The binder covered a largely helical surface of a Fic family protein from Bifidobacterium pseudocatenulatum. Acidic and small nonpolar side chains lined one part of this surface, while a neighbouring part combined hydrophobic residues, arginines and an exposed loop. The starting design was a 68-residue minibinder with three helices and a C-terminal tail.

Target sequence: MTAPAGEMGDDEILGLADALIAIHLQAVRNKGLDLSEIASPEKEEMVRGRIISVIRPCFGCVFGQSPAERYGDIFDQISVFAQHFAKDHIFADGNKRTTVIACLALLERFDFAVEVVDSGDPAENEMYGAIQGLVTGKVDAKNFAAFLRERAFPGMGTHLL

Starting design: MKSRLEISFALLDALEDKIDEATIKFLRRKLDEIEENSEASDDQAVNLFHAILPMYRNVFGGTFFLAL

Predicted starting complex, target first:
């Protein structure tokens, strides 16, 4: 059973938006990329708002409908999120890298471990390849959900330490 | 029992000088804001915890996702 995530409240959405900013900062740090997106409170708030605009349609209530009413399972839900998050040009650079890590973090948050080839070389990293396909349109959200479904297992190792 | 907020601070302390300074500063600021807000809930901390955890695994556990 792989039901979609329950509806996120405002506090959980705010926390997720900040989590995605943090993931982005770390993902771009060693690549010479511009970190100016959070250089001021005004820029940070604009970036946060754009991230929330992707989160809320996927994880919040939309026109009175919960995520369970809009998505078949968590993999469909995460895949629609990944498609929009990767393609919406929220950041000046690093959108694909951030999306890879965001998907893994979301899967773990909802108790799935992922078995994929993990490599620091993008050409050898399965998750990066799939996200790249999603961005170029060679992979649609349904195909990405199938990719995740084939590789994800219920996880046990990340509840409270 | 330690809360997600307490564990997040402990993980971030372990990450000091191991990951990018801007990332550390941002995460410390957000965790401090949650701690200072008496109305804050564990729901606000949970997703920050799940962002910090992959960074910890990357540094100490040998995963490569953050090296992309």
């Amino acid at each position: 059973m792989t039901a979609p995530a329950g509806e996120m409240g405002d506090d959980e959405i705010l926390g997720l938006a900040d989590a995605l900013i943090a993931i982005h900062l770390q993902a771009v740090r060693n690549k010479g990329l511009d970190l100016s997106e959070i250089a001021s409170p005004e820029k940070e708030e604009m970036v946060r708002g754009r991230i929330i605009s992707v989160i809320r349609p996927c994880f919040g209530c939309v026109f009175g409908q919960s995520p369970a009413e809009r998505y078949g399972d968590i993999f469909d839900q995460i895949s629609v999120f990944a498609q929009h998050f990767a393609k919406d040009h929220i950041f000046a650079d690093g959108n694909k890298r951030t999306t890879v890590i965001a998907c893994l973090a979301l899967l773990e948050r909802f108790d799935f471990a992922v078995e994929v080839v993990d490599s620091g070389d993008p050409a050898e990293n399965e998750m990066y390849g799939a996200i790249q396909g999603l961005v170029t349109g060679k992979v649609d959200a349904k195909n990405f959900a199938a990719f995740l479904r084939e590789r994800a297992f219920p996880g046990m190792g990340t509840h409270l330490l | 029992m330690k809360s997600r907020l307490e564990i997040s601070f402990a993980l971030l302390d372990a990450l000091e000088d191991k990951i990018d300074e801007a990332t550390i500063k941002f995460l410390r600021r957000k965790l401090d804001e949650i701690e200072e807000n008496s109305e804050a809930s564990d729901d606000q901390a949970v997703n920050l915890f799940h962002a910090i955890l992959p960074m910890y695994r990357n540094v100490f556990g040998g995963t490569f996702f953050l090296a992309l």

All structures and binding changes described here were computational predictions, not experimental observations. Each variant was made from, and compared with, the best design up to that point, termed the reference. Substitutions always refer to the binder, and target residues are identified as such.

## Variant 1

Phe26Arg/Leu48Val/Met55Leu gave much weaker computed binding. In the reference, Phe26 of helix 2 lay against target Asp18, Ile21, Ala22 and Leu25, while in helix 3 Leu48 met target Asp18 and Ala19, and Met55 met target Ala22 and Gln26. The variant could not be placed reliably on the target. Adding a charge and reshaping two hydrophobic side chains may have spoiled this shared patch, but the individual effects were not separable.

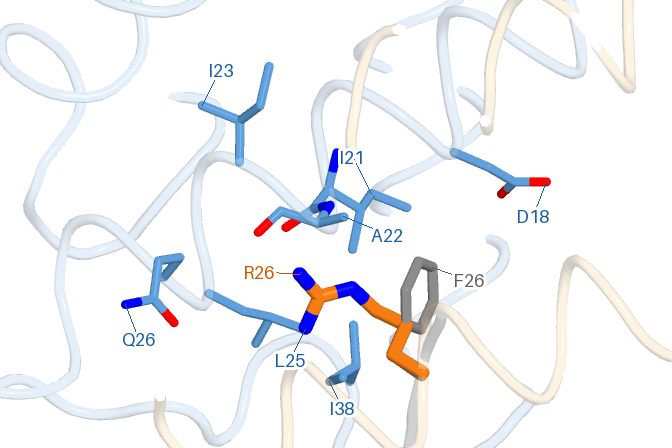
Phe26Arg, overlaid on the earlier pose near target Asp18, Ile21, Ala22 and Leu25, with the old side chain gray, the new one orange and target residues blue. These views use one predicted model apiece and draw its polar contacts as dashes; the text counts only contacts that most of the models share.

## Variant 2

Lys30Glu yielded a far looser predicted binder than the reference. Lys30, in helix 2, had formed a salt bridge with target Asp18 despite lying near target Arg48. Glutamate paired with that arginine instead, but faced target Asp18 and Glu44. Repulsion from these carboxylates probably outweighed the new ion pair.

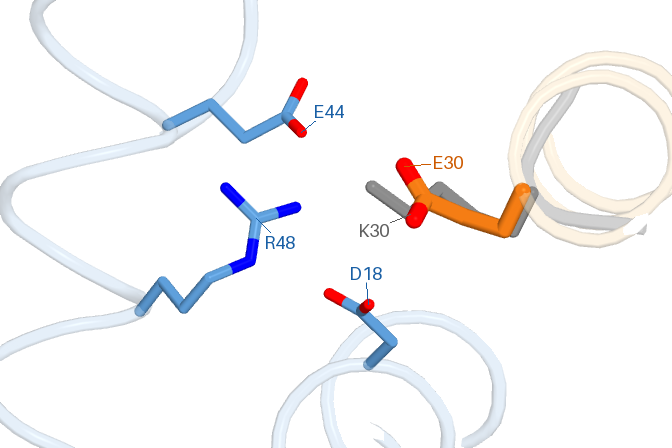
Lys30Glu with target Asp18, Glu44 and Arg48.

## Variant 3

The Lys18Arg change was neutral for predicted binding. Neither side chain at this loop position engaged the target persistently, and the charge was preserved. Elsewhere, Phe65 gained contact with target Ile101 and Leu53 lost contact with target Thr158.

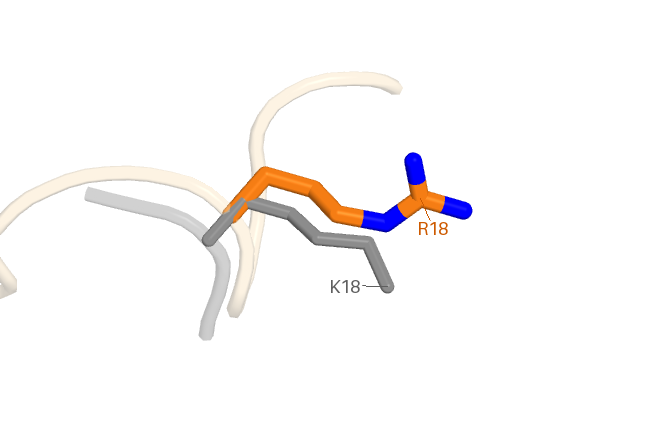
Lys18Arg, with no target residue close enough to be drawn.

## Variant 4

The Arg29Lys/Val46Thr/Phe65Val variant was modelled as a weaker binder than the reference. Lys29 in helix 2 retained the salt bridge to target Glu44, and Thr46 in helix 3 still rested against target Arg109. In the tail, Phe65 had contacted target Leu104, Val116 and Asp118; valine kept Leu104, reached Ile101 and made a backbone hydrogen bond to Asp118, but lost Val116. Poorer filling of this hydrophobic site was a plausible cause, although it was not tested alone.

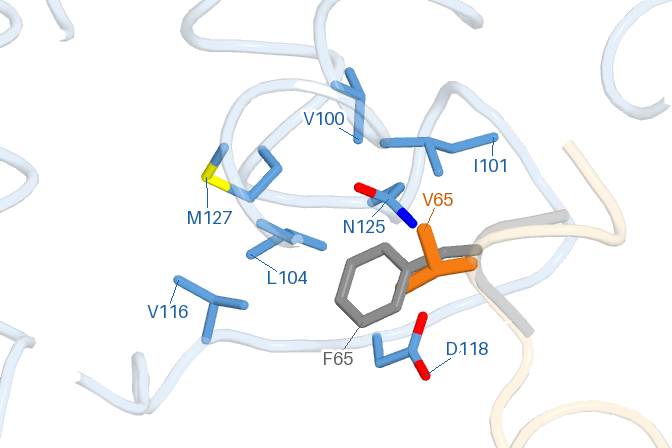
Phe65Val amid target Val100, Ile101, Leu104, Val116 and Asp118.

## Variant 5

With Ile7Met/Leu11Phe/Leu48Gln, the binder was expected to bind far less avidly. Both helix 1 positions lost contact with target Leu161, and residue 48 moved from target Asp18 and Ala19 to Asp11. The pose shifted, separating Val46 from target Arg109 and Asn47 from target Glu12 and Leu16. A polar amide may have been a poor replacement for Leu48, though the helix 1 substitutions could also have displaced the binder.

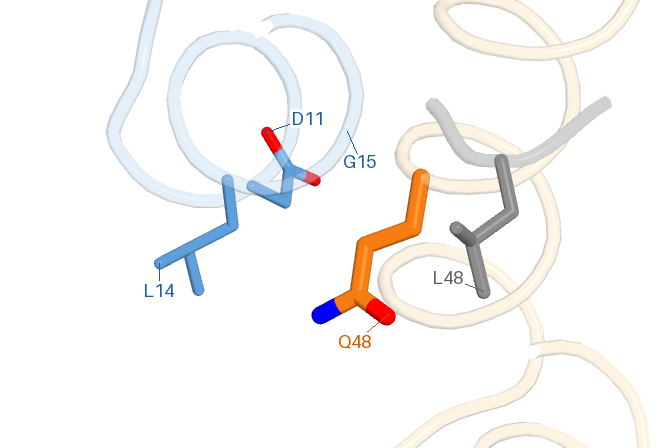
Leu48Gln near target Asp11, Leu14 and Gly15, with the old binder overlaid on the new pose.

## Variant 6

Ile7Val left computed binding essentially unaltered. The shorter side chain in helix 1 no longer reached target Leu161, while Leu68 gained contact with target Gly120. The contact made by Ile7 therefore appeared dispensable.

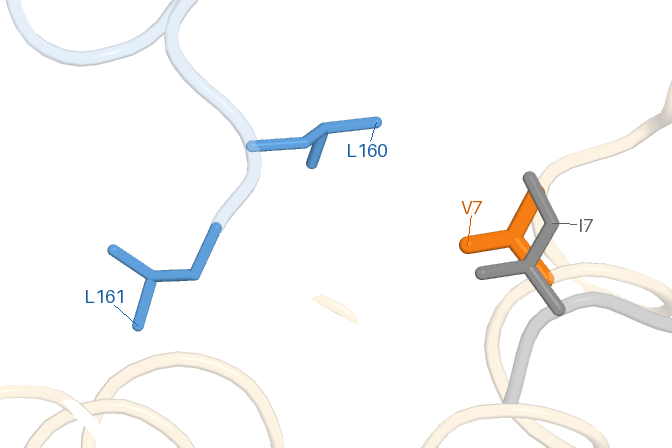
Ile7Val beside target Leu160 and Leu161.

## Variant 7

Phe64Asp produced a binder predicted to be about as tight as the reference. Phe64, in the tail, had lain along target Asp118, Ser119 and Gly120, with a backbone hydrogen bond to Asp118. Aspartate only grazed target Asp118, suggesting that an aromatic ring on this polar loop contributed little.

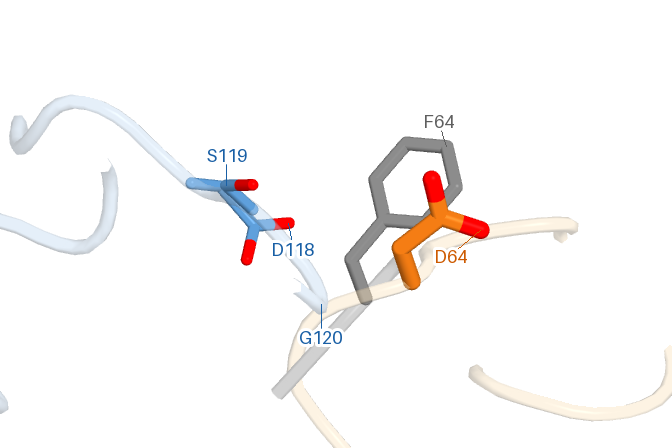
Phe64Asp alongside target Asp118, Ser119 and Gly120.

## Variant 8

The Leu68Ile change had little effect on modelled binding. The terminal leucine had contacted target Arg97, Val100, Pro122, Asn125 and Tyr128, and its backbone had hydrogen-bonded to Arg97. Isoleucine held no persistent contact. The contacts did not explain why this loss was tolerated, although a mobile chain end may contribute less than one structure suggests.

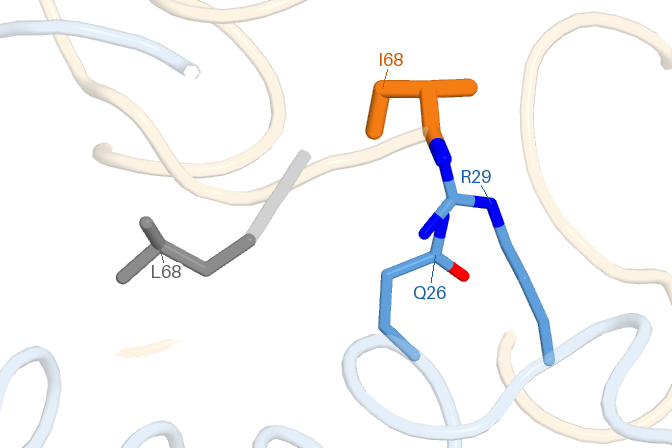
Leu68Ile near target Gln26 and Arg29, with the old binder overlaid on the new pose.

## Variant 9

The Leu11Pro variant was a far weaker predicted binder than the reference. Residue 11 lost target Leu161 and, as in variant 5, Val46 and Asn47 lost their target contacts; new contacts by Thr23, Pro54 and Phe64 did not compensate. Proline lacks the amide hydrogen needed within a helix, so it may have distorted helix 1 and thereby the seating of helix 3.

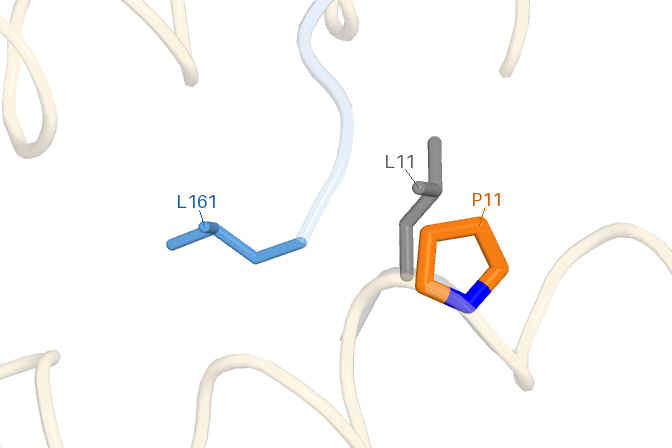
Leu11Pro and target Leu161, with the old binder overlaid on the new pose.

## Variant 10

With Arg4Ser/Gln44His/Asn47Arg, the binder was predicted to bind less avidly. Position 4, in helix 1, remained off the interface. In helix 3, residue 44 left target Asp11 for Leu14, Gly15 and a hydrogen bond to Asp18. Arg47 replaced the asparagine's hydrogen bond to the target Glu12 backbone with a salt bridge to that residue, and added contacts with target Met8 and Gly15, but approached target Arg109. This repulsion may have offset the added contacts, though no substitution was isolated.

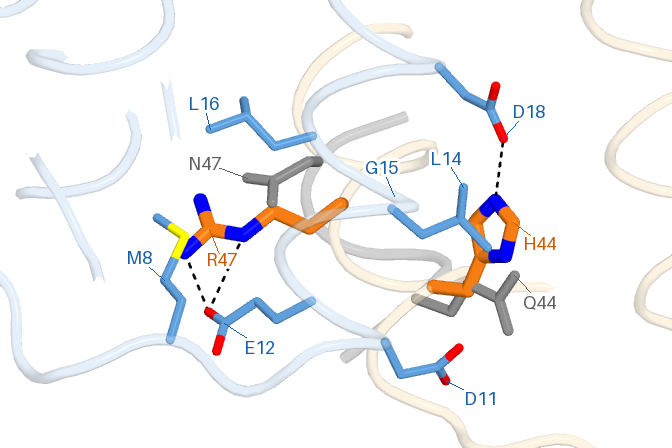
Asn47Arg and Gln44His with target Met8, Asp11, Glu12, Leu14, Gly15, Leu16 and Asp18.

## Variant 11

For Leu27Tyr/Met55Arg/Phe65Met, computed binding was much weaker. Leu27 of helix 2 and Met55 of helix 3 had both covered target Ala22, and Phe65 had occupied the site at target Leu104 and Val116. No dependable binding geometry emerged. Larger, more polar side chains over the alanine may have obstructed docking, but loss of the Phe65 ring was another candidate.

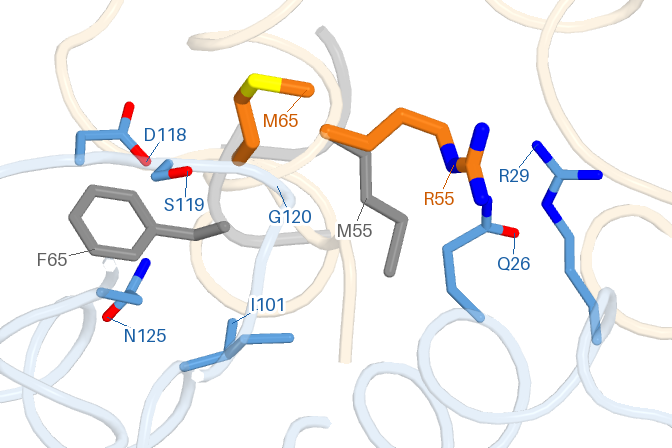
Phe65Met and Met55Arg, overlaid on the earlier pose near target Gln26, Arg29, Ile101 and Asp118.

## Variant 12

Gln44Arg gave a tighter predicted binder and became the reference. Glutamine, near the start of helix 3, had simply rested against target Asp11. Arginine kept that contact and added a salt bridge, while neighbouring Asp43 came against target Glu12. A positive charge facing this acidic end of the target helix was the likely source of the gain.

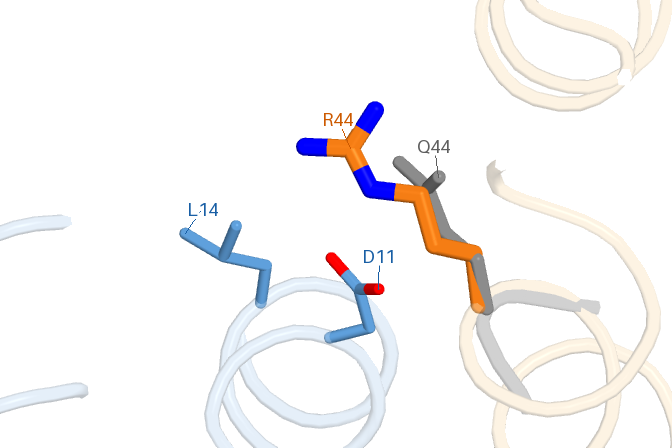
Gln44Arg with target Asp11 and Leu14.

## Variant 13

The Asn47Asp change severely hurt predicted binding. In the new reference, Asn47 hydrogen-bonded to both target Arg109 and the backbone of target Glu12. Aspartate stayed against target Leu16 and formed a salt bridge with Arg109, but lost the backbone bond and brought its charge near Glu12. Together with variant 10, this suggested that a site flanked by opposite charges suited a neutral amide, which can both donate and accept hydrogen bonds.

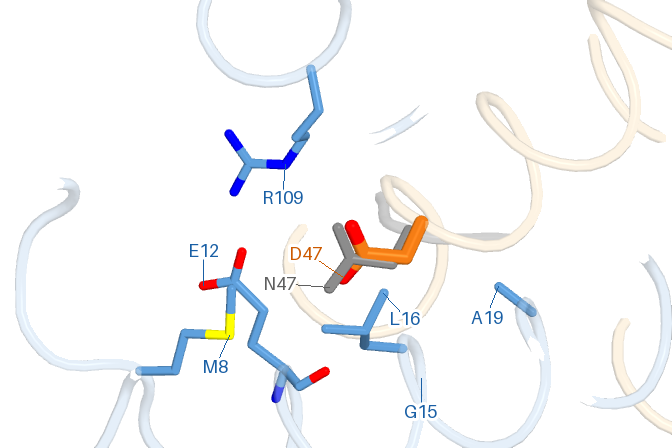
Asn47Asp with target Glu12, Leu16 and Arg109.

## Variant 14

The Asp43Ala variant was modelled as roughly equivalent to the reference. Asp43, in helix 3, had touched target Glu12 and sat near the like charges of both that residue and target Asp11. Alanine only brushed them, and Val46 picked up contact with Glu12. Any relief of repulsion was apparently small or offset by the lost packing.

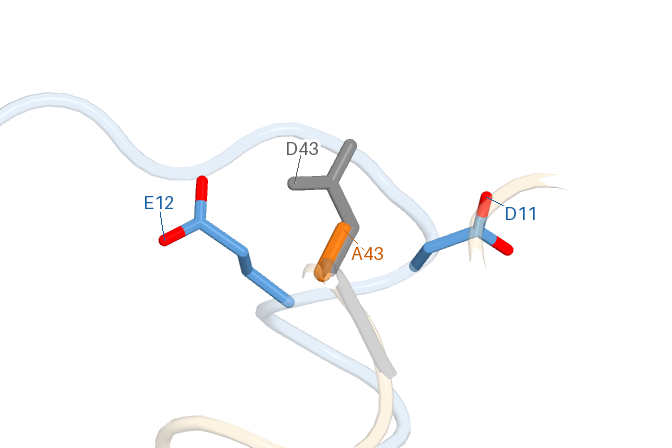
Asp43Ala beside target Asp11 and Glu12.

## Variant 15

With Phe26Tyr/Leu27Trp/Arg44Tyr, the binder was expected to bind much less avidly. Tyr26 kept the ring's nonpolar contacts and hydrogen-bonded to target Asp18 and Glu44, while Trp27 remained on target Ala22. Tyr44 gave up the salt bridge to target Asp11 and turned toward target Leu14, Gly15 and Asp18, much as histidine had. Ala51 also lost target Ala19. The missing ion pair and crowding by tryptophan were both possible causes.

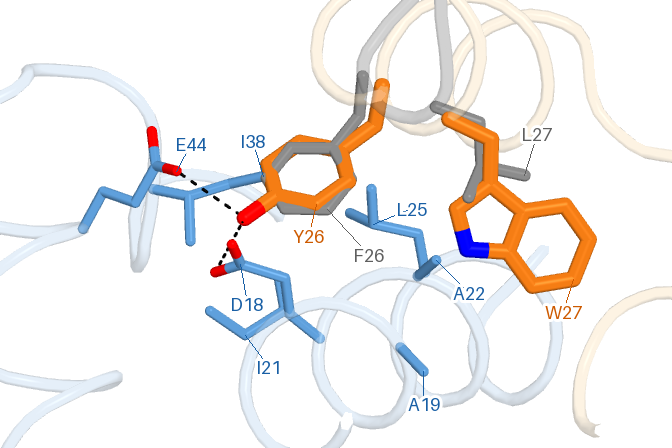
Phe26Tyr and Leu27Trp with target Asp18, Ile21, Ala22, Leu25 and Glu44.

## Variant 16

Ala40Lys/His50Tyr/Phe64Lys gave tighter computed binding, and all three substitutions were carried forward. Loop residue 40 stayed off the interface. Tyr50, in helix 3, met target Glu108 and Arg109 as histidine had. Lys64 kept the backbone hydrogen bond to target Asp118 and lay against that residue and target Ser119, while Pro54 gained target Ile101. A broader ring or added positive charge near an acidic surface could have helped, but the contacts singled out neither.

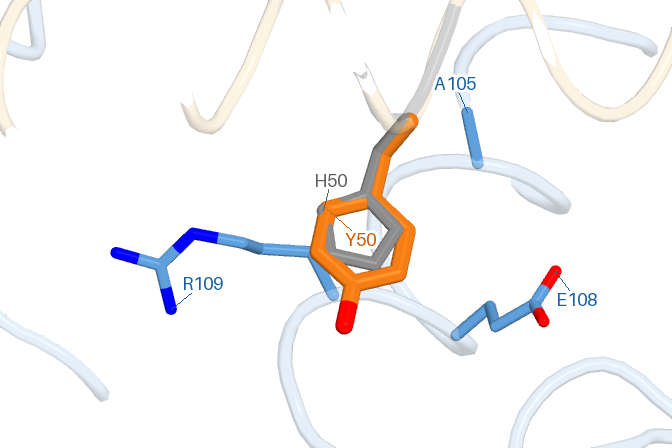
His50Tyr with target Ala105, Glu108 and Arg109.

## Variant 17

Thr63Ser yielded a predicted binder about as tight as the new reference. Either side chain at this tail position made only glancing contact with target Asp118, so the methyl group seemed unimportant. Leu53 lost target Thr158 and Lys64 lost its packing against target Asp118, without evident cost.

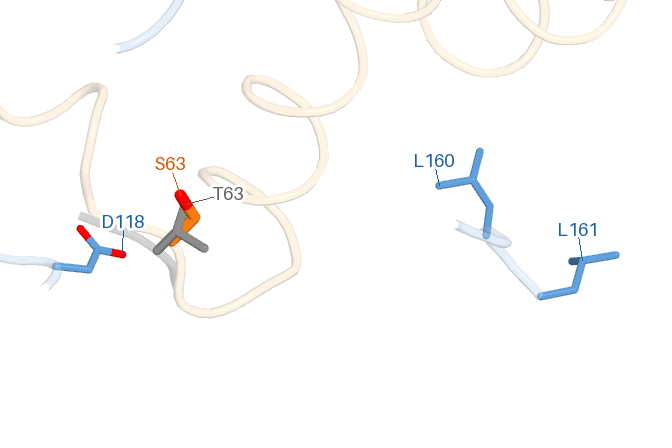
Thr63Ser near target Asp118, Leu160 and Leu161.

## Variant 18

The Asp20Ala/Phe26Tyr/Ala67Glu change helped predicted binding and was retained. Loop residue Ala20 preserved the backbone hydrogen bond to target Gln26 and the contact with target Arg29. Tyr26 stayed on target Ile21, Ala22 and Leu25, exchanging contact with target Asp18 for a hydrogen bond to target Glu44. In the tail, where Ala67 had only skimmed target Gly120, glutamate formed a salt bridge with target Arg29. Either new polar interaction could have contributed. Tyrosine's presence here also suggested that the other substitutions had caused the loss in variant 15.

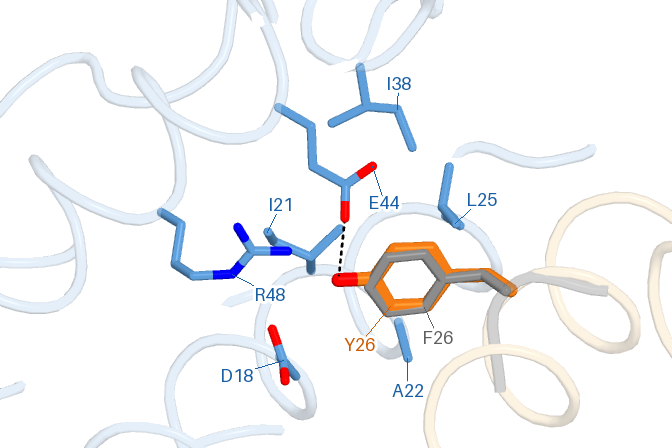
Phe26Tyr with target Asp18, Ile21, Ala22, Leu25 and Glu44.

## Final design and interface requirements

Variant 18 was the best design overall, combining Asp20Ala/Phe26Tyr/Ala40Lys/Gln44Arg/His50Tyr/Phe64Lys/Ala67Glu. Its interface was modelled with confidence, and its predicted binding was far stronger than that of the starting design.

Final design: MKSRLEISFALLDALEDKIAEATIKYLRRKLDEIEENSEKSDDRAVNLFYAILPMYRNVFGGTKFLEL

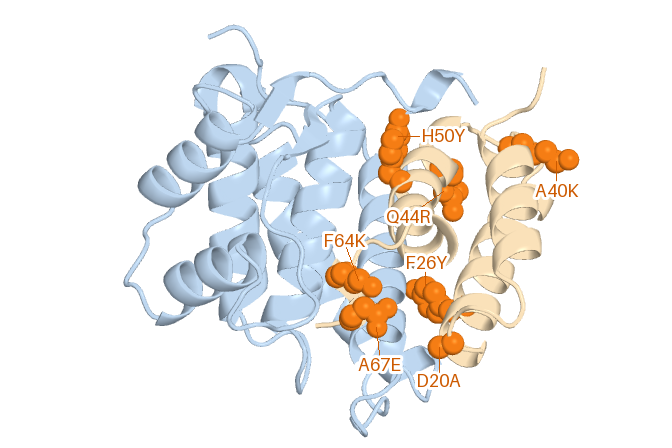
The final complex, with the target pale blue, the binder pale orange and side chains differing from the start shown as orange spheres.

The predictions favored a largely nonpolar centre, with an aromatic ring at binder position 26 and Leu27, Leu48 and Met55 covering the target helix around Ala19 and Ala22. Phe65 occupied a second hydrophobic site at target Leu104 and Val116. These preferences were inferred from combined substitutions, as was the possible value of Tyr50, Lys64 and Glu67.

Single substitutions gave firmer evidence about charge. The predictions favored lysine at binder position 30, facing target Asp18 and Glu44; neutral asparagine at 47, between target Glu12 and Arg109; and arginine at 44, beside target Asp11, although that salt bridge did not persist in the final model. Binder positions 7, 18, 43, 63 and 68 tolerated the single replacements tried, as did 64. The predictions argued against acidic residues at 30 or 47, proline at 11 and, less directly, charge or excess bulk in the nonpolar centre. A new salt bridge did not improve modelled binding where the same side chain also approached a like charge on the target.